The target was a ParE-like toxin from a Cupriavidus toxin/antitoxin system.

Target sequence: MKLLWTPQALKQRIAIRSFIAQHDPIAAVRMERRLNEAAARLLHFPELGTASRCTGAREYVAHEHYRLIYEFNEGVIWIIGIAHTSRRSL

Starting antibody Fv, numbered sequentially along each chain: VH: EVQLVESGGGLVQPGGSLRLSCAASGFTSSEDAMHWVRQAPGKGLEWVAYIVPFIGFISYADSVKGRFTISADTSKNTAYLQMNSLRAEDTAVYYCARTVVPDDDDEKGEKRLDLDYWGQGTLVTVSS VL: DIQMTQSPSSLSASVGDRVTITCRASQSIGNKLAWYQQKPGKAPKLLIYSASTLQSGVPSRFSGSRSGTDFTLTISSLQPEDFATYYCQQYGNNILTFGQGTKVEIK

Predicted complex (target, then binder):
Amino acid sequence: MKLLWTPQALKQRIAIRSFIAQHDPIAAVRMERRLNEAAARLLHFPELGTASRCTGAREYVAHEHYRLIYEFNEGVIWIIGIAHTSRRSL
Amino acid sequence: EVQLVESGGGLVQPGGSLRLSCAASGFTSSEDAMHWVRQAPGKGLEWVAYIVPFIGFISYADSVKGRFTISADTSKNTAYLQMNSLRAEDTAVYYCARTVVPDDDDEKGEKRLDLDYWGQGTLVTVSS
Amino acid sequence: DIQMTQSPSSLSASVGDRVTITCRASQSIGNKLAWYQQKPGKAPKLLIYSASTLQSGVPSRFSGSRSGTDFTLTISSLQPEDFATYYCQQYGNNILTFGQGTKVEIK
Repeated sequence: MKLLWTPQALKQRIAIRSFIAQHDPIAAVRMERRLNEAAARLLHFPELGTASRCTGAREYVAHEHYRLIYEFNEGVIWIIGIAHTSRRSL
Repeated sequence: EVQLVESGGGLVQPGGSLRLSCAASGFTSSEDAMHWVRQAPGKGLEWVAYIVPFIGFISYADSVKGRFTISADTSKNTAYLQMNSLRAEDTAVYYCARTVVPDDDDEKGEKRLDLDYWGQGTLVTVSS
Repeated sequence: DIQMTQSPSSLSASVGDRVTITCRASQSIGNKLAWYQQKPGKAPKLLIYSASTLQSGVPSRFSGSRSGTDFTLTISSLQPEDFATYYCQQYGNNILTFGQGTKVEIK
């Protein structure tokens, strides 16, 4: 079982971290911990996220403000994006 | 159980360089904010810099920007302060200090950069 | 940068006295202020963070309060071990600043 981050998802993760850290670096540490914990849970339980009927991607609520967007195929989890819960898109 | 031990202080000429080390034990420092704070003889406290290694965040006081570099080696649980182009006004005791990242939710959303644990300091003297 | 104006620079007091030390921030910092005690030849010790939250292990005779940009450290009944220099420190932004200190001496 492998979990990998696409270049786009990594850019989104770094942007979120940088945005939070501008005001509170310690809160940015807490968010990074939560994202790490979410990824670890998906490694053990890859179907925890809610499947989309339209895209085949899954969404896992990692934090009250952020969801991981991922695909799981043939023992590989790809984190393809991070979406903000109160915003439409990333 | 928590310890912060500074080392690397000494006598140096103006324009010279020194590297200070802060070895942490009794906790993992990579997720905390690790600070340098200095105190010139008979003077008050002056914050110098901090690093949060886990997220790669660094902040410097204006008085040291471009001359000092803070870094960390998480495998050694150690923070460093590289001091270049030293001036007489850099003469001080240099303290290492930390801000702990709380584990509980009681402080969710509230910013903290208080310095909850301090080392004993290392003396840097810049003199011709 | 946010300047912290601490007063008084020094004071003399007797054991049992109520002592009040004040810091003023040059701009709003909310409650993002800490107080430290430093004895000669020793590193500072955190007393209070978030303007009024007492650090674990600090005696209850220490308290902090905020009114706007004015912050107060109060020692309700001064003890022999409380003769020291006290500093405030703001963390309203990511460039930290200290007040100049208040030396509390035996009268």

All structures and outcomes here were predicted rather than measured, and real binding may differ.

The first variant combined heavy V52L, I55D and K111L. In CDR-H2, Val52 had grazed target Pro25 and Val29, while Ile55 lay against target Arg17, Pro25, Ala28 and Val29. In CDR-H3, Lys111 had touched target Asp24 and hydrogen-bonded to the His23 backbone. Recognition was predicted to deteriorate sharply. No reliable pose emerged, but placing a charge on a largely nonpolar patch may have been costly.

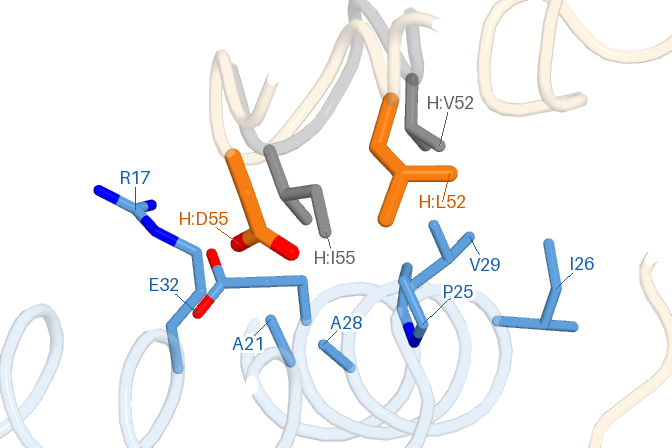
Heavy I55D and V52L are laid onto the parent's pose, with old side chains gray, new ones orange, and target residues, including Pro25 and Val29, blue. Here and below, any dashes link polar atoms that lie close in one sampled model; the text counts only contacts that most of the models share.

Consider next heavy A33R, Y50F and I55V. Ala33 in CDR-H1 had brushed target Ile26, Tyr50 in CDR-H2 had rested on target Pro25, and Ile55 had covered the nonpolar patch. The combination badly hurt predicted binding. The complex could not be placed confidently, though arginine may have crowded the interface while valine covered less of it.

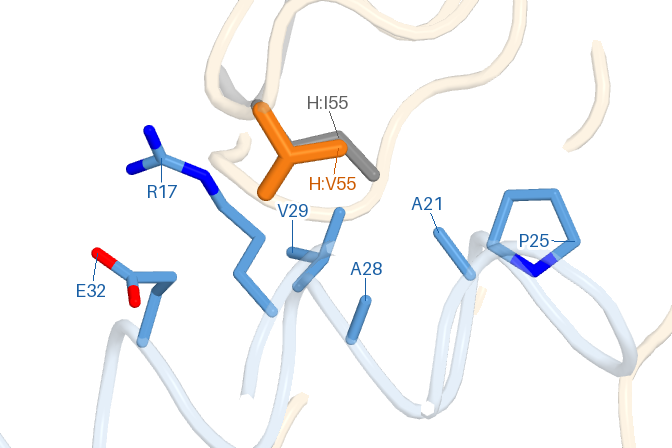
Heavy I55V is laid onto the parent's pose by target Pro25, Ala28 and Val29.

Heavy F57L, D103E and E107T altered a CDR-H2 ring lying against target Ala21 and Pro25, and two CDR-H3 acids that skimmed target Arg33 and Arg30, respectively. The target was expected to be held more weakly. The new contacts were uncertain, but leucine may have been a poor replacement for a broad aromatic face.

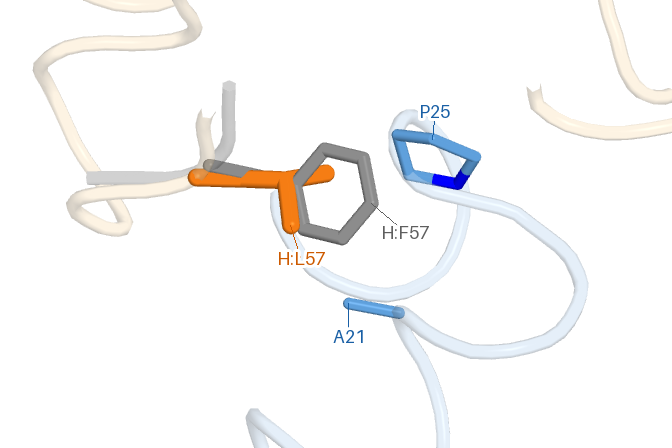
Heavy F57L is shown with target Ala21 and Pro25.

Heavy G56D, D103Y and K111N came next. Gly56 in CDR-H2 had lacked a steady contact, Asp103 had just reached target Arg33, and Lys111 had engaged target His23 and Asp24. The modelled complex seemed more tightly bound, and this variant became the parent sequence.

Heavy Asp56 formed a salt bridge with target Arg17, and heavy Tyr103 and Phe54 settled against target Arg33. Heavy Asn111 hydrogen-bonded to target Asp24 and Arg30 while touching Ile26 and Ala27. An amide both donates and accepts hydrogen bonds, which probably suited a site between opposite charges, although any of the three substitutions could have contributed.

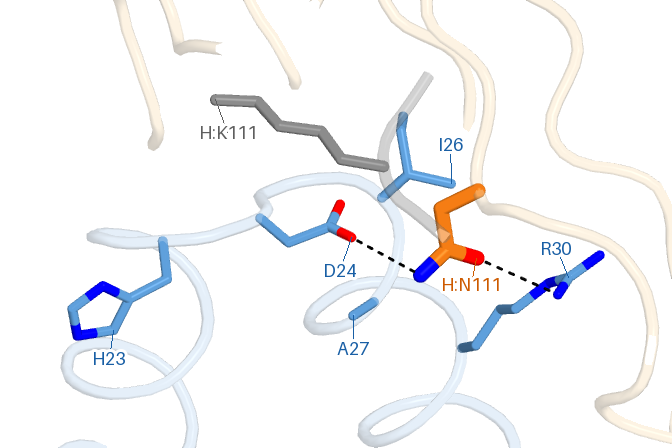
Heavy K111N is shown with target His23, Asp24 and Arg30.

Heavy T99K replaced a CDR-H3 threonine in glancing contact with target Ile26. The computed interface was far less stable and had no dependable geometry. A long, charged side chain was probably hard to accommodate beside that hydrophobic residue.

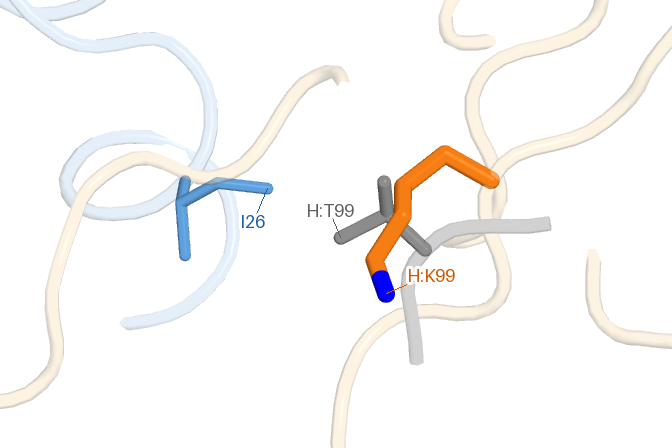
Heavy T99K is shown beside target Ile26.

Heavy Y103E, D105N and N111I all fell in CDR-H3. Tyr103 had leaned on target Arg33, Asp105 had formed a salt bridge with target Arg34, and Asn111 had linked target Asp24 and Arg30. Predicted recognition deteriorated greatly. The pose was unresolved, but losing the ring, the salt bridge or the amide's hydrogen bonds could each have mattered.

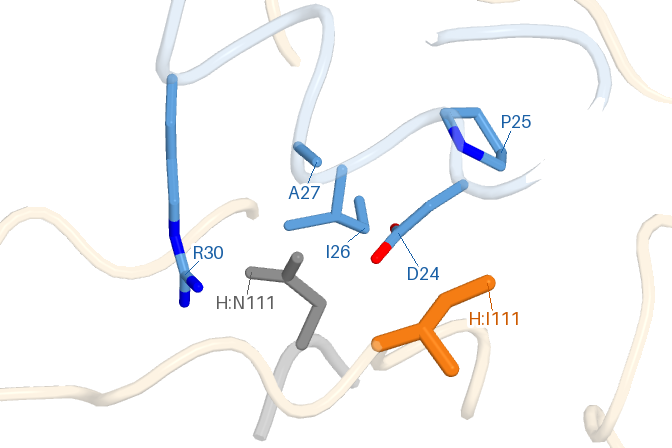
Heavy N111I is shown with target Asp24, Ile26 and Arg30.

Take heavy F54Y, which added a hydroxyl to a CDR-H2 ring touching target Val29, Glu32 and Arg33. It left predicted binding about the same and was not kept. Tyrosine retained those contacts and hydrogen-bonded to target Asn36. Among other shifts, heavy Tyr103 bonded to target Glu37, while heavy Val101 lost its packing against target Arg33. The new hydrogen bonds may only have repaid the cost of displacing water.

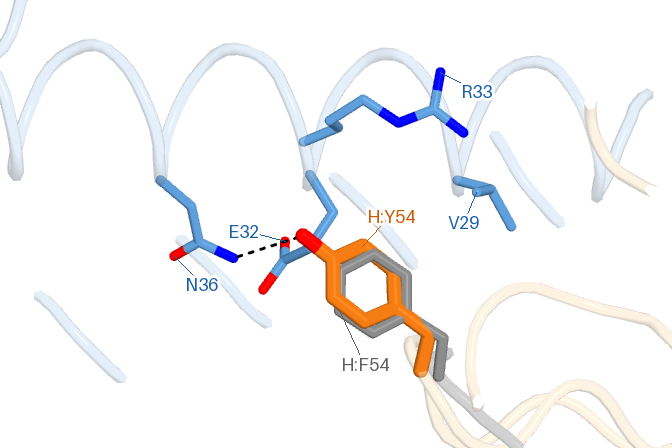
Heavy F54Y is shown with target Val29, Glu32, Arg33 and Asn36.

Heavy I55F, D105K and L113W changed the isoleucine on the nonpolar patch, the partner of target Arg34, and a CDR-H3 leucine resting on target Ile26. The target was expected to be held far more weakly. No clear arrangement was found. The larger rings may not have fitted, and lysine may have repelled the arginine.

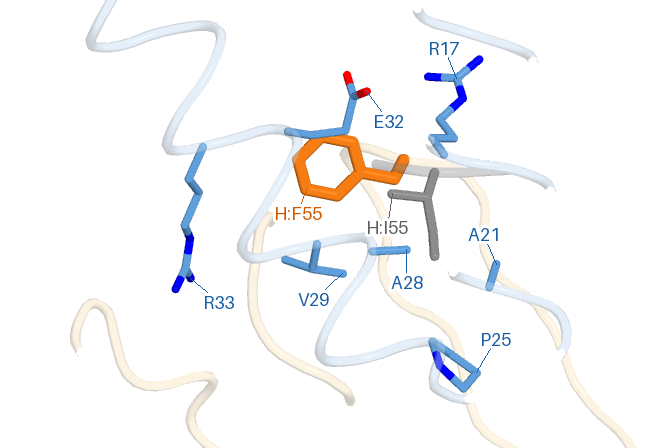
Heavy I55F is shown with target Arg17, Ala28 and Val29.

Heavy E31L, F57L and Y103F were tried together. Glu31 in CDR-H1 had formed a salt bridge with target Arg33, which heavy Tyr103 also touched, and heavy Phe57 had covered target Ala21 and Pro25. The modelled complex seemed much more loosely bound, with an uncertain pose. Losing the charge pair was one plausible cause, and F57L had already appeared in a weaker variant.

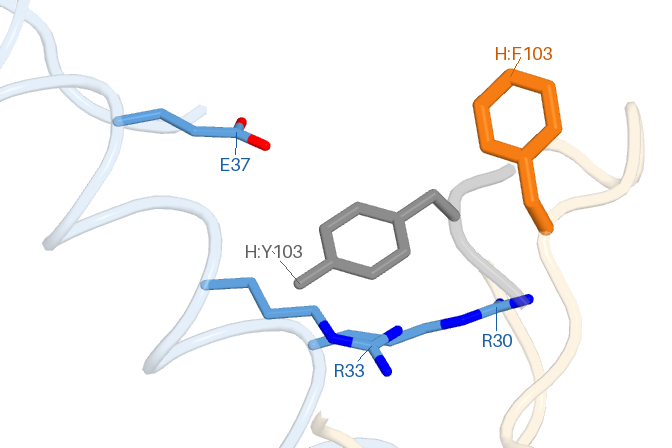
Heavy Y103F is laid onto the parent's pose near target Arg30, Arg33 and Glu37.

Heavy F54G, V101N and L113D replaced three hydrophobic residues. Phe54 had touched target Val29, Glu32 and Arg33, Val101 in CDR-H3 had met target Ile26, Val29 and Arg33, and Leu113 had also covered target Ile26. The predicted interface was far less stable. Its contacts could not be assigned, but stripping so much nonpolar cover from the target helix was a likely reason.

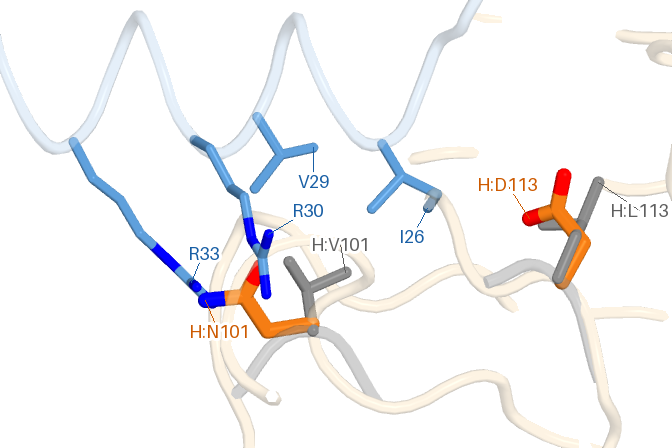
Heavy V101N and L113D are laid onto the parent's pose by target Ile26, Val29 and Arg33.

Heavy F54M, D56E and F57I exchanged the CDR-H2 rings over target Val29 and Pro25 and lengthened the acid paired with target Arg17. Recognition was expected to deteriorate severely. No trustworthy pose remained, suggesting that this loop depended on shape and reach as well as hydrophobicity and charge.

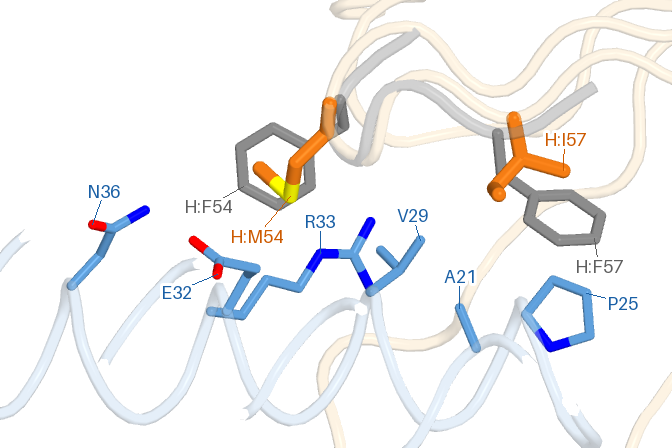
Heavy F54M and F57I are shown with target Ala21, Pro25, Val29 and Arg33.

Turn to heavy V52D, at a valine that lightly touched target Val29. It greatly harmed predicted binding and left the pose undefined. Even a marginal contact can be shielded from water, and a carboxylate may have been costly to bury there.

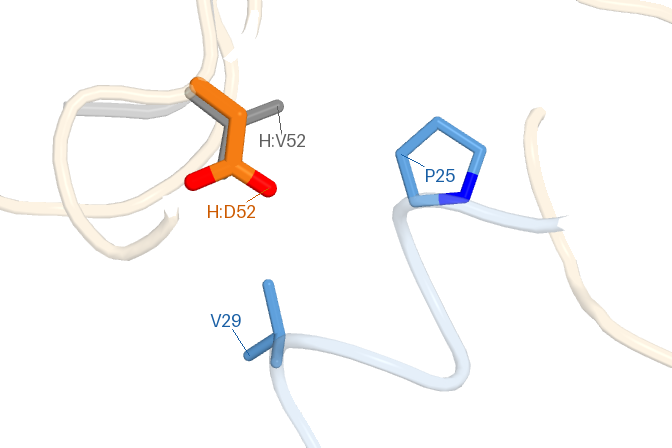
Heavy V52D is laid onto the parent's pose near target Pro25 and Val29.

Heavy T99V swapped a hydroxyl for a methyl group on the residue grazing target Ile26. The predicted hold on the target became much weaker, with no settled pose. That faint contact did not explain the loss. Since both lysine and the similarly sized valine fared poorly, the hydroxyl may have supported the shape of CDR-H3.

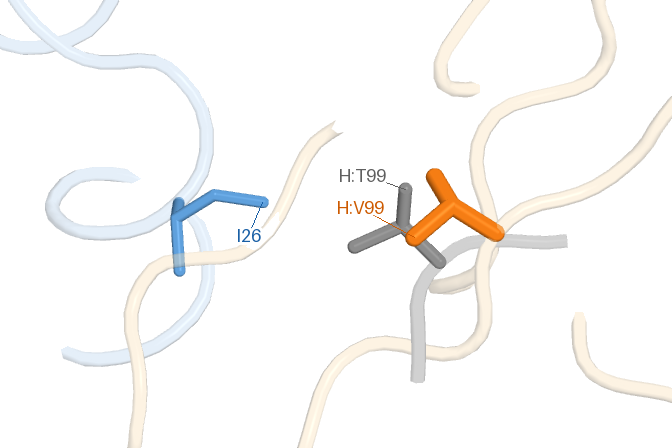
Heavy T99V is shown beside target Ile26.

Light N94S shortened a CDR-L3 residue that had hydrogen-bonded to the backbone of target Gln22 and touched Pro25. The computed complex seemed more tightly bound, and the substitution joined the parent sequence. Serine kept the hydrogen bond and nestled against target Gln22 instead of Pro25. Heavy Tyr50 now touched target Pro25, heavy Glu31 reached target Val29, and the heavy Ile55 backbone bonded to target Arg17, although heavy Val101 lost contact with target Arg33. The smaller side chain may have let the loops seat better.

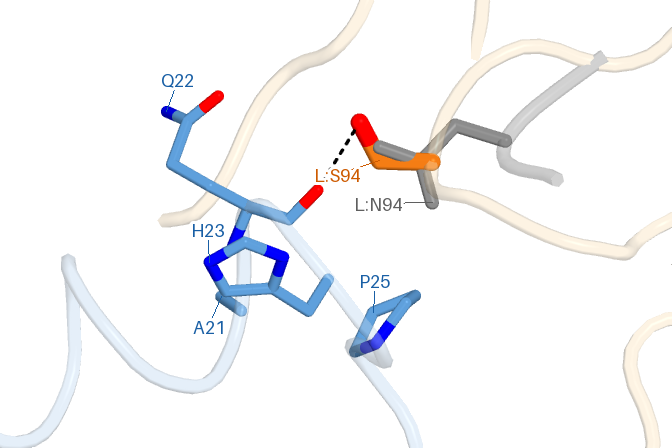
Light N94S is shown with target Gln22 and Pro25.

Heavy N111K restored the original lysine where asparagine had bonded to target Asp24 and Arg30 and touched Ile26. The modelled interface was far less stable and could not be positioned reliably. This single reversal showed that Asn111 mattered to the prediction in this background, probably because lysine cannot accept a hydrogen bond from arginine and would repel it.

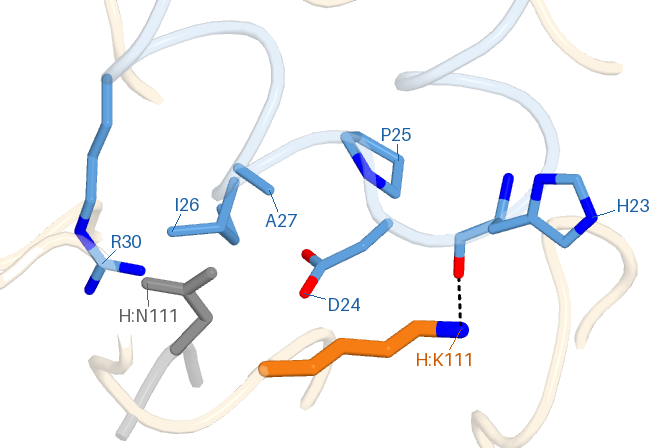
Heavy N111K is shown with target Asp24, Ile26 and Arg30.

Light I95L changed a CDR-L3 residue with no lasting target contact. Recognition was predicted to continue essentially unaltered, and the parent sequence stayed. Leucine made no steady contact either, which probably explained the tolerance, although heavy Glu107 gained contacts with target Arg30 and Arg34.

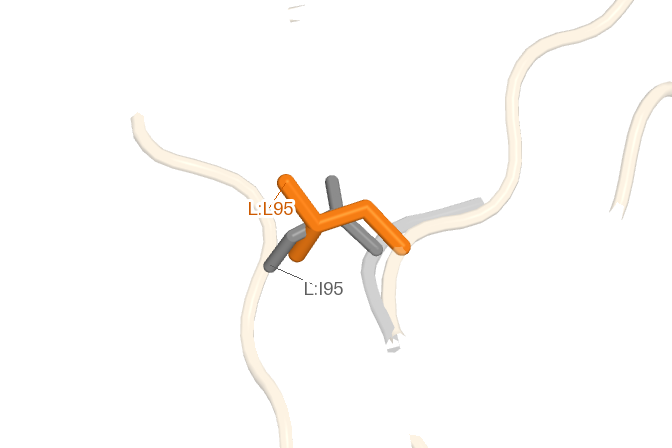
Light I95L is shown with no target residue close enough to draw.

Now consider heavy M34Q, V52I and G109P. Met34 in CDR-H1 had made no consistent contact, Val52 had skimmed target Val29, and Gly109 in CDR-H3 had brushed target Arg30. Together the substitutions helped predicted binding, and all were carried forward.

Heavy Ile52 now sat against target Val29 and heavy Pro109 against target Arg30, while heavy Gln34 made no steady contact. Target Arg33 gained packing from heavy Glu31 and a bond to the heavy Val101 backbone, whereas heavy Tyr50 left target Pro25. Isoleucine may have filled a gap and proline may have stiffened the loop, but neither was tested alone.

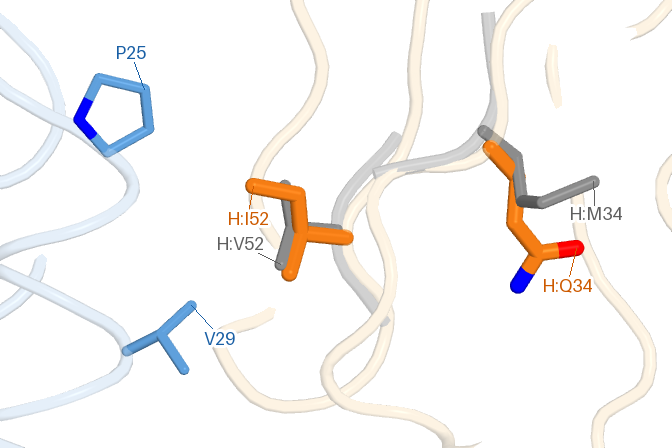
Heavy V52I and M34Q are shown with target Pro25 and Val29.

Heavy I55S shrank a residue that had touched target Arg17, Ala28, Val29 and Glu32 and made a backbone hydrogen bond to that arginine. The target was expected to be held far more weakly. No credible pose resulted, and serine was probably too small and polar to cover the patch.

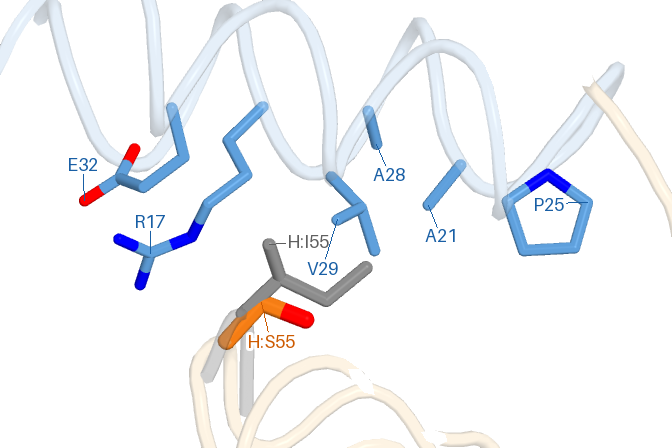
Heavy I55S is laid onto the parent's pose by target Arg17, Ala28, Val29 and Glu32.

The best design therefore carried heavy M34Q, V52I, G56D, D103Y, G109P and K111N with light N94S. It was predicted to bind far better than the starting antibody, with moderate confidence in the modelled interface.

Final sequence: VH: EVQLVESGGGLVQPGGSLRLSCAASGFTSSEDAQHWVRQAPGKGLEWVAYIIPFIDFISYADSVKGRFTISADTSKNTAYLQMNSLRAEDTAVYYCARTVVPYDDDEKPENRLDLDYWGQGTLVTVSS VL: DIQMTQSPSSLSASVGDRVTITCRASQSIGNKLAWYQQKPGKAPKLLIYSASTLQSGVPSRFSGSRSGTDFTLTISSLQPEDFATYYCQQYGNSILTFGQGTKVEIK

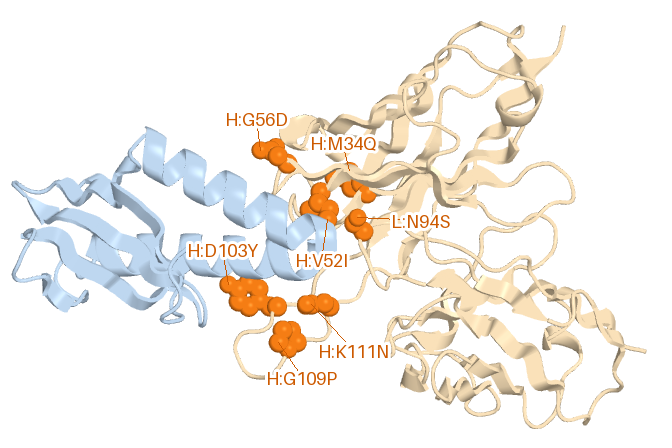
The final complex is shown with the target pale blue, the binder pale orange, and side chains that differ from the start as orange spheres.

Overall, the predictions favored closely fitted nonpolar cover for target Pro25, Ile26, Ala28 and Val29. The heavy chain supplied it through isoleucines at 52 and 55, aromatic rings at 54 and 57, and aliphatic Val101 and Leu113.

Around that patch, they favored complementary polar partners: heavy Glu31 and Tyr103 for target Arg33, heavy Asp56 for target Arg17, and the heavy Asn111 amide between target Asp24 and Arg30. Light Lys32 paired with target Asp24, and small, polar light Ser94 suited the target Gln22 backbone.

Single substitutions argued most clearly against aspartate at heavy 52, serine at heavy 55, lysine at heavy 111, and lysine or valine in place of heavy Thr99. Combined substitutions suggested, less certainly, also avoiding oversized side chains on the patch, loss of the CDR-H2 rings, and removal of the acids paired with the target's arginines.